Designing a minibinder against a superoxide dismutase family protein

The target is a superoxide dismutase family protein from Erythrobacteraceae: MTMKFLTPIPFLALAMSGCATMDEASSGSMGQEAVGTANLLRGDGTQVGTIQLMREGGELVVAGSLSNLPAGSHGFHLHTTGRCDAPDFQSAGGHLNPYDRAHGKLDPQGKHLGDLDNITVSASGTVTVRQTVGSDTAMDLARIFDTDGTSVMVHSGPDDYRTDPSGDAGSRIACGVMRRTT

The starting binder has this sequence: MRFTRDELREADRYYRRYGRNGNFVAAARAFKRAVYARRAARGYSADDIYDQAYDELYRRYRRYYRN

Predicted starting complex, target first:
């Protein structure tokens, strides 16, 4: 009579060691409320990073760190649909433009609500983003979080700030759905 | 760069076929194909042409569907 005891040891991966005390008190330089989060991916599924939408001093601000991007200047926009179907991200639609403006801050009839400044990615493929999107108003928030949602987009080339509808920024290389956190 | 009247008639056709219930992505893909040759000859990339097609459809027809 042969008894076989083959019991793999289960690993308790419960990392509960004192984690929660580094709390919100460290947010003194971040005295704002996060209202949305977007996790950006490239078309091949490579992680790029996280962008948060925050209330700050009567404004809405997008902020975060991105990586795994080509070096250089890239168009950076909110798009009108909260869908990021890889690999081309066409499901995100056009730039977020609820107020019927022209593209770009250099157009007298500009800009789209979703038109942001170009981001400059370092030689190591990284950038830190902090930009004002619009006013902290019920109207702007309702337009960002409407039934279609909103996405955050990085383009292959720079936005020229002037050419309808997208600033000739080229292909869509990273996308994340803006998800409400409140 | 403006769309021609014939191109805008195609936009209306593709909105009716695909754009019901606010699905402008399918309509924009179809409209992009219809306008591609003329715009590619002017140096626009495939992604720029999609953006142009989507923007035209959304601007013309967005008021006819619910958010």
């Amino acid at each position: 009579m042969t008894m076989k005891f083959l019991t793999p040891i289960p690993f308790l991966a419960l990392a509960m060691s004192g984690c929660a005390t580094m709390d919100e008190a460290s947010s003194g330089s971040m005295g704002q409320e996060a209202v949305g989060t977007a996790n950006l991916l490239r078309g091949d599924g490579t992680q790029v990073g996280t962008i948060q939408l925050m209330r700050e001093g009567g404004e809405l601000v997008v902020a975060g760190s991105l990586s795994n991007l080509p070096a250089g200047s890239h168009g950076f926009h909110l798009h009108t649909t909260g869908r990021c179907d890889a690999p081309d991200f066409q499901s995100a639609g056009g730039h977020l433009n609820p107020y019927d403006r022209a593209h770009g801050k250099l157009d007298p009839q500009g800009k789209h609500l979703g038109d942001l400044d170009n981001i400059t990615v370092s030689a190591s493929g990284t950038v830190t983003v902090r930009q004002t999107v619009g006013s902290d108003t019920a109207m702007d928030l309702a337009r960002i979080f409407d039934t279609d949602g909103t996405s955050v987009m990085v383009h292959s080339g720079p936005d020229d700030y002037r050419t309808d509808p997208s600033g000739d920024a080229g292909s869509r290389i990273a996308c994340g759905v803006m998800r409400r956190t409140t | 760069m403006r769309f021609t009247r014939d191109e805008l008639r195609e936009a209306d056709r593709y909105y009716r076929r695909y754009g019901r219930n606010g699905n402008f992505v399918a309509a924009a893909r179809a409209f992009k194909r219809a306008v591609y040759a003329r715009r590619a000859a002017r140096g626009y990339s495939a992604d720029d042409i999609y953006d142009q097609a989507y923007d035209e459809l959304y601007r013309r027809y967005r008021r006819y569907y619910r958010n």

All structures and binding effects described here come from computation rather than measurement.

What happens when the binder's third helix takes two mutations, aspartate 47 to glutamate and glutamine 52 to alanine? The modelled interface improves. Asp47 lay against target Ser171, whereas the longer Glu47 meets Gly170 and forms a salt bridge with Arg172. Ala52 only grazes target Pro165, where glutamine rested. The binder also shifts, gaining and losing contacts elsewhere, so neither mutation can take sole credit. Both enter the parent sequence, the best design so far.

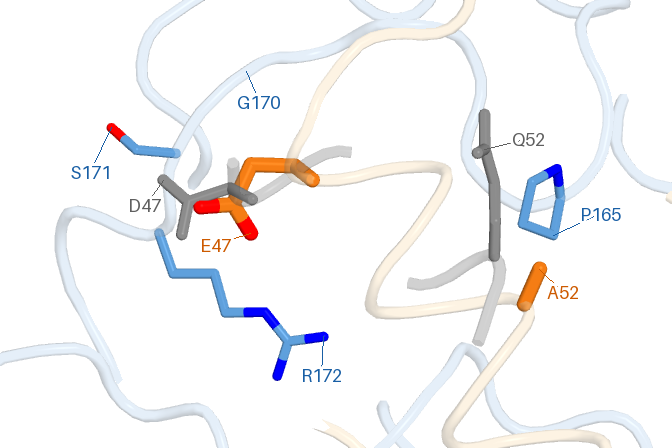
Aspartate 47 to glutamate and glutamine 52 to alanine near target Pro165 and Arg172, with old side chains gray, new ones orange and target residues blue. In every panel, a dashed line is a polar contact in that particular model; the text goes by what most predictions agree on, which may be fewer bonds.

What follows from changing aspartate 48 to glutamine and aspartate 51 to serine in the same helix? Predicted binding is much weaker, with no reliable placement of the binder. In the parent sequence, Asp48 hydrogen-bonds to the backbone of target Asp168, while Asp51 bonds to Ser166 and pairs with Arg172. This round cannot separate the two mutations.

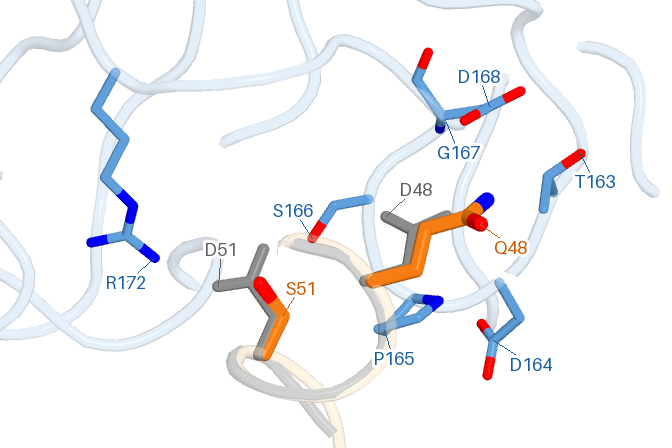
Aspartate 48 to glutamine and aspartate 51 to serine near target Asp168 and Arg172, overlaid on the earlier pose.

How does valine 25 to methionine, in the second helix, fare alongside aspartate 51 to serine? The pair scores far below the parent sequence. Val25 had nestled against target Gln90 and Ser91, and Asp51 against Ser166 and Arg172, but the variant has no trustworthy arrangement to compare.

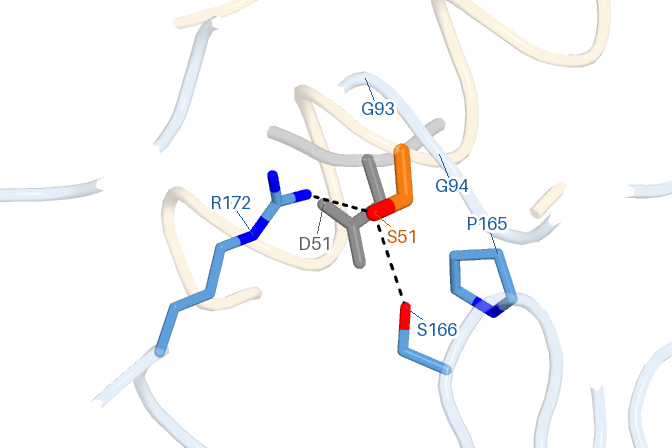
Aspartate 51 to serine near target Ser166 and Arg172.

What does alanine 30 to arginine do in the second helix? It is predicted to diminish binding, and the binder's position becomes uncertain. Ala30 has no lasting contact with the target, so the contacts do not explain the decline.

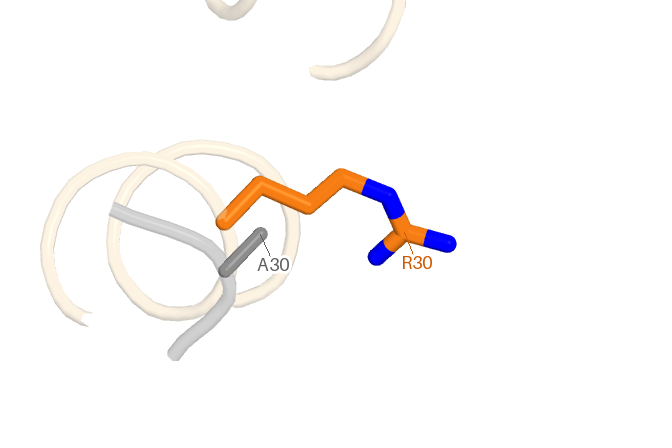
Alanine 30 to arginine, with no target residue close enough to show.

What is the effect of glutamate 47 to glutamine with tyrosine 54 to asparagine, both in the third helix? The modelled interface deteriorates sharply, leaving no dependable pose. Neutral glutamine cannot keep the salt bridge to target Arg172. Asparagine lacks the reach of Tyr54, which hydrogen-bonded to target Thr81 and covered Gly93. Either loss could matter.

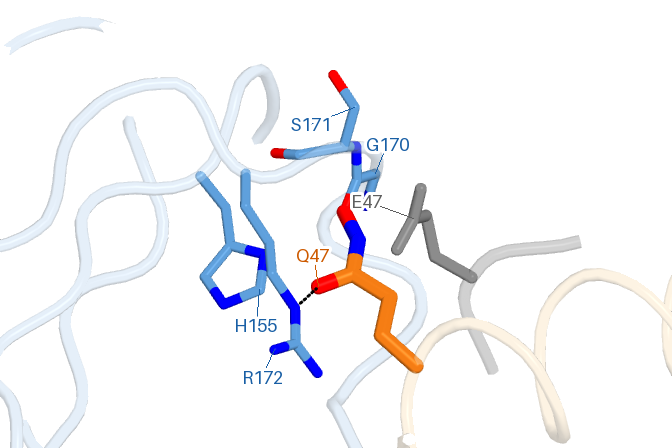
Glutamate 47 to glutamine near target Gly170 and Arg172.

How does valine 25 to methionine perform alone? Predicted binding is far weaker, and the model cannot place the binder with confidence. Compact, branched valine may suit the spot against target Gln90 and Ser91 better than a long, flexible chain. This mutation could account for the earlier result with Ser51.

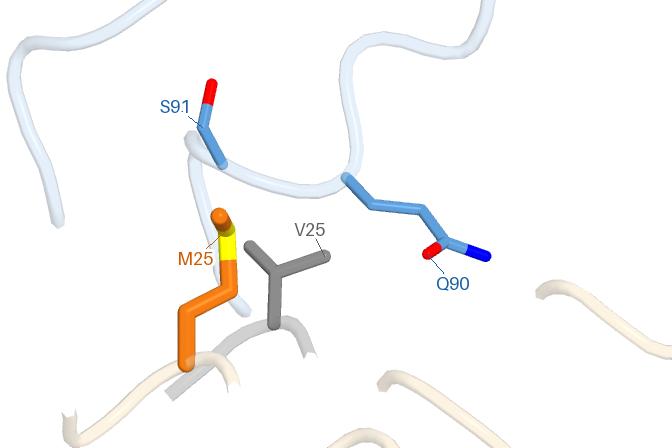
Valine 25 to methionine beside target Gln90 and Ser91.

And valine 25 to arginine? It scores far below the parent sequence, again without a credible pose. Arginine is charged and methionine is not, so their shared length is the likelier problem beside target Gln90 and Ser91.

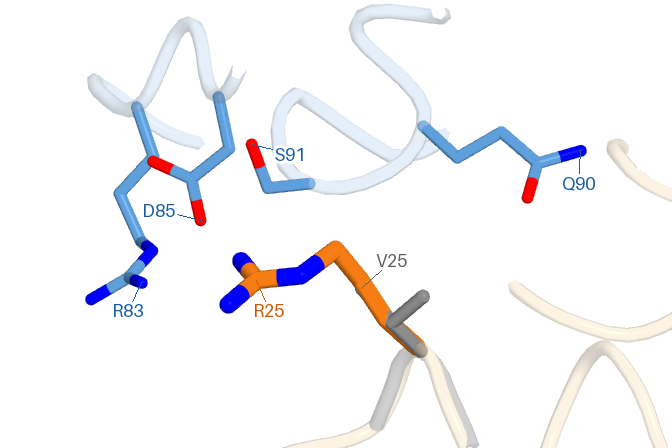
Valine 25 to arginine near target Gln90 and Ser91, overlaid on the earlier pose.

What comes of arginine 29 to histidine in the second helix, with arginine 66 to lysine in the binder's tail? Together they are predicted to diminish binding greatly, and no clear docking emerges. Arg29 formed a salt bridge with target Asp88 and a hydrogen bond with Gln90, which shorter, mostly neutral histidine would struggle to keep. Arg66 merely brushed target residues 146 to 148, making position 29 the likelier, though unproven, cause.

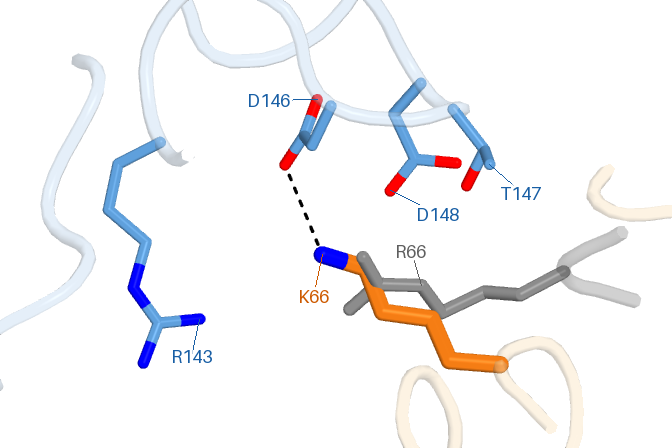
Arginine 66 to lysine near target Asp146, Thr147 and Asp148.

What does aspartate 51 to serine do by itself? The modelled interface improves greatly. Serine gives up the salt bridge to target Arg172 but hydrogen-bonds to both that residue and Ser166. Its neighbours gain packing contacts: Glu47 with target His155, Asp48 with Ser166 and Tyr50 with Arg172. A smaller, neutral side chain may let the helix settle more snugly. Ser51 joins the parent sequence, and its earlier poor showings probably reflect the accompanying mutations.

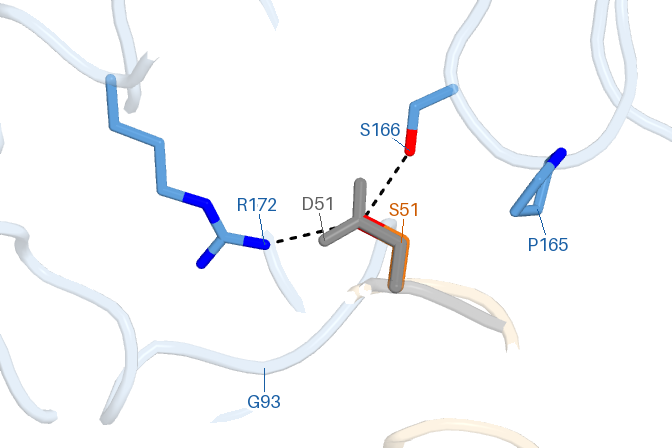
Aspartate 51 to serine near target Pro165, Ser166 and Arg172.

What if glutamate 47 to isoleucine is combined with serine 51 to aspartate? Predicted binding is much weaker, and the pose is unresolved. Isoleucine cannot pair with target Arg172 as Glu47 did, and restoring Asp51 undoes the serine gain, so both probably contribute.

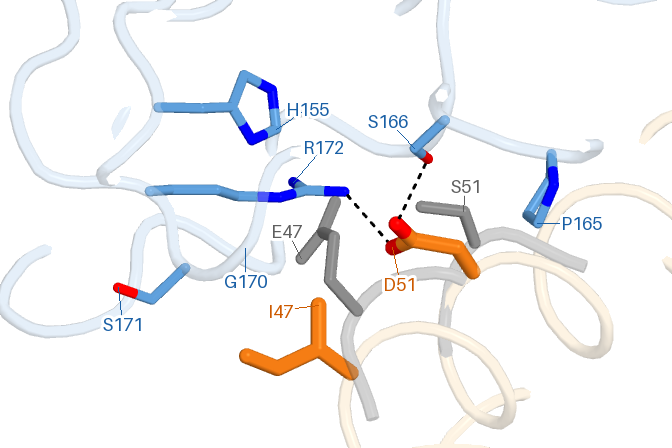
Glutamate 47 to isoleucine and serine 51 to aspartate near target His155, Ser166 and Arg172.

Where do glutamate 47 to aspartate and aspartate 48 to arginine lead? The variant scores far below the parent sequence and has no convincing placement. Glu47 had reached target His155, Gly170 and Arg172, while Asp48 hydrogen-bonded to the backbone of Ser166, Gly167 and Asp168. Arginine might seem a natural partner for target Asp168, but it probably cannot reproduce that close backbone fit.

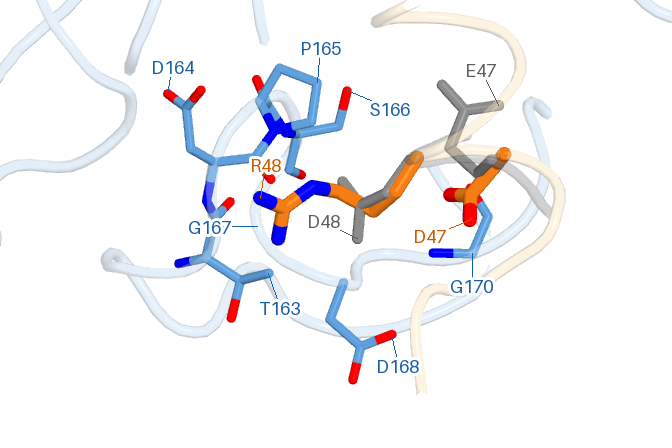
Glutamate 47 to aspartate and aspartate 48 to arginine near target Ser166, Asp168 and Gly170, overlaid on the earlier pose.

What about glutamate 47 to aspartate alone? The modelled interface deteriorates. Aspartate keeps the salt bridge to target Arg172 and the contact with Gly170, but no longer lies against His155 or Arg172. Binder Asp48 also loses its packing with target Ser166, and Arg62 its salt bridge with Asp148. Length appears to matter as well as charge. The milder decline suggests that Arg48 added to the previous round's loss.

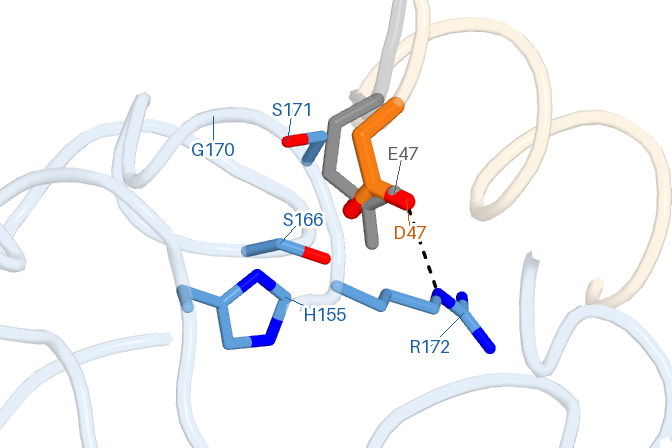
Glutamate 47 to aspartate near target His155, Gly170 and Arg172.

How does the binder respond to aspartate 6 to alanine in the first helix and tyrosine 58 to phenylalanine in the third? The pair is predicted to boost binding. Phe58 loses tyrosine's hydrogen bond to target Asp148, but still rests against Thr80 and Asp148 and now meets Thr81. The ring may matter more than the hydroxyl. Position 6 makes no sustained target contact either way, though alanine could stabilize its helix, so the credit is uncertain. Both mutations are carried forward.

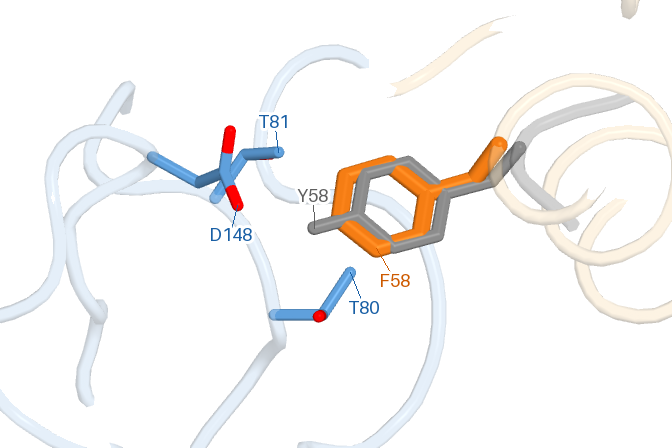
Tyrosine 58 to phenylalanine beside target Thr80, Thr81 and Asp148.

What results from aspartate 48 to glycine with tyrosine 54 to asparagine? Predicted binding is far weaker, with no settled pose. Glycine removes the side chain that engaged the target backbone from Ser166 to Asp168, and may loosen the helix. Asparagine removes the ring lying over target Thr81 and Gly93. Their shares of the loss are unknown.

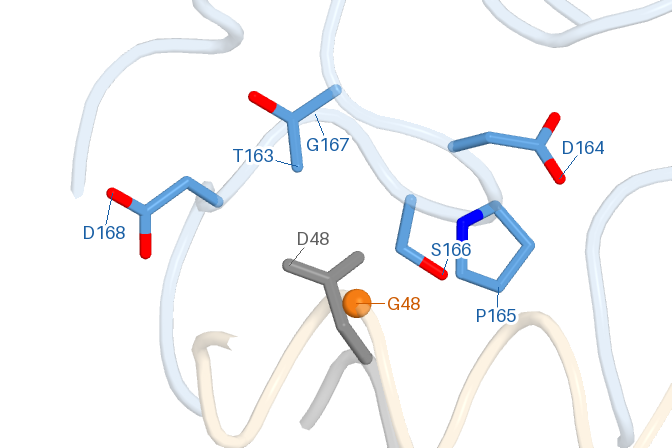
Aspartate 48 to glycine near target Ser166, Gly167 and Asp168, overlaid on the earlier pose.

How do methionine 1 to lysine, at the binder's N-terminus, and glutamate 47 to arginine compare with the parent sequence? They score far below it, and the docking is unreliable. Met1 bonded to target Asp164 through its backbone, which lysine could also offer. The charge reversal at position 47, facing target Arg172, is the more plausible cause.

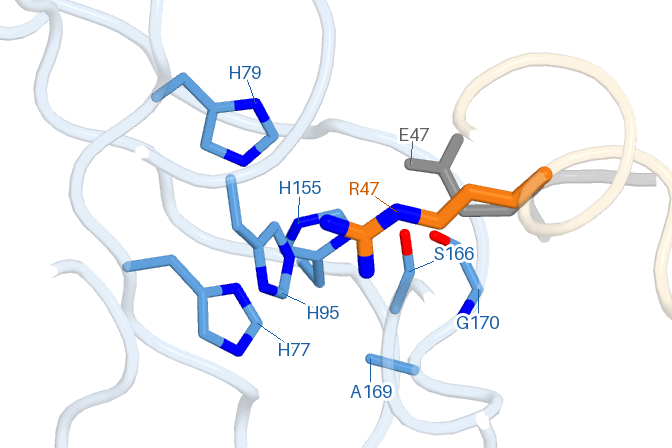
Glutamate 47 to arginine near target His155 and Gly170, overlaid on the earlier pose.

What happens with methionine 1 to histidine and glutamate 47 to proline? The modelled interface deteriorates severely, and no firm placement remains. Histidine could in principle keep the backbone bond to target Asp164. Proline, however, forfeits the salt bridge to Arg172 and may distort the helix, although this round does not isolate it.

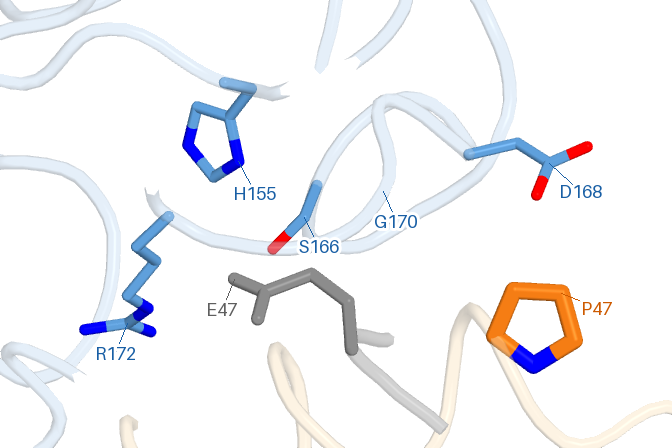
Glutamate 47 to proline near target His155, Gly170 and Arg172, overlaid on the earlier pose.

The best design overall carries Ala6, Glu47, Ser51, Ala52 and Phe58. It scores far above the starting binder, and its interface is predicted with confidence: MRFTRAELREADRYYRRYGRNGNFVAAARAFKRAVYARRAARGYSAEDIYSAAYDELFRRYRRYYRN

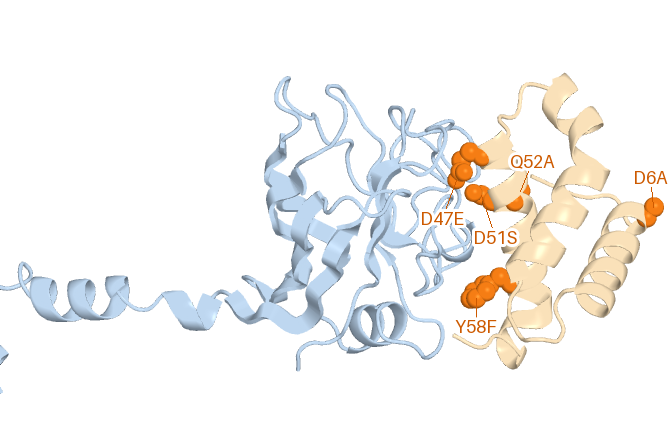
The final complex, with the target pale blue, the binder pale orange and side chains that differ from the start as orange spheres.

The predictions favor an interface carried mainly by the binder's third helix. Position 47 prefers glutamate, long enough to reach target His155 while pairing with Arg172, and position 51 prefers a small hydrogen-bonding serine by Ser166 and Arg172. These preferences rest on single mutations, as does the one for compact valine at position 25 against target Gln90 and Ser91.

With less direct evidence, the predictions favor Asp48 against the target backbone at residues 166 to 168, small Ala52 by Pro165, aromatic rings at positions 54 and 58 around Thr81, and Arg29 paired with Asp88. Binder Tyr50 by target Gln90 and Arg172, Arg62 by Asp146 and Asp148, and Tyr65 by Thr81 and Asp148 also contribute contacts but were never varied. The models argue against long side chains at position 25, arginine at 30, aspartate at 51, and shortening or removing the acidic side chain at 47.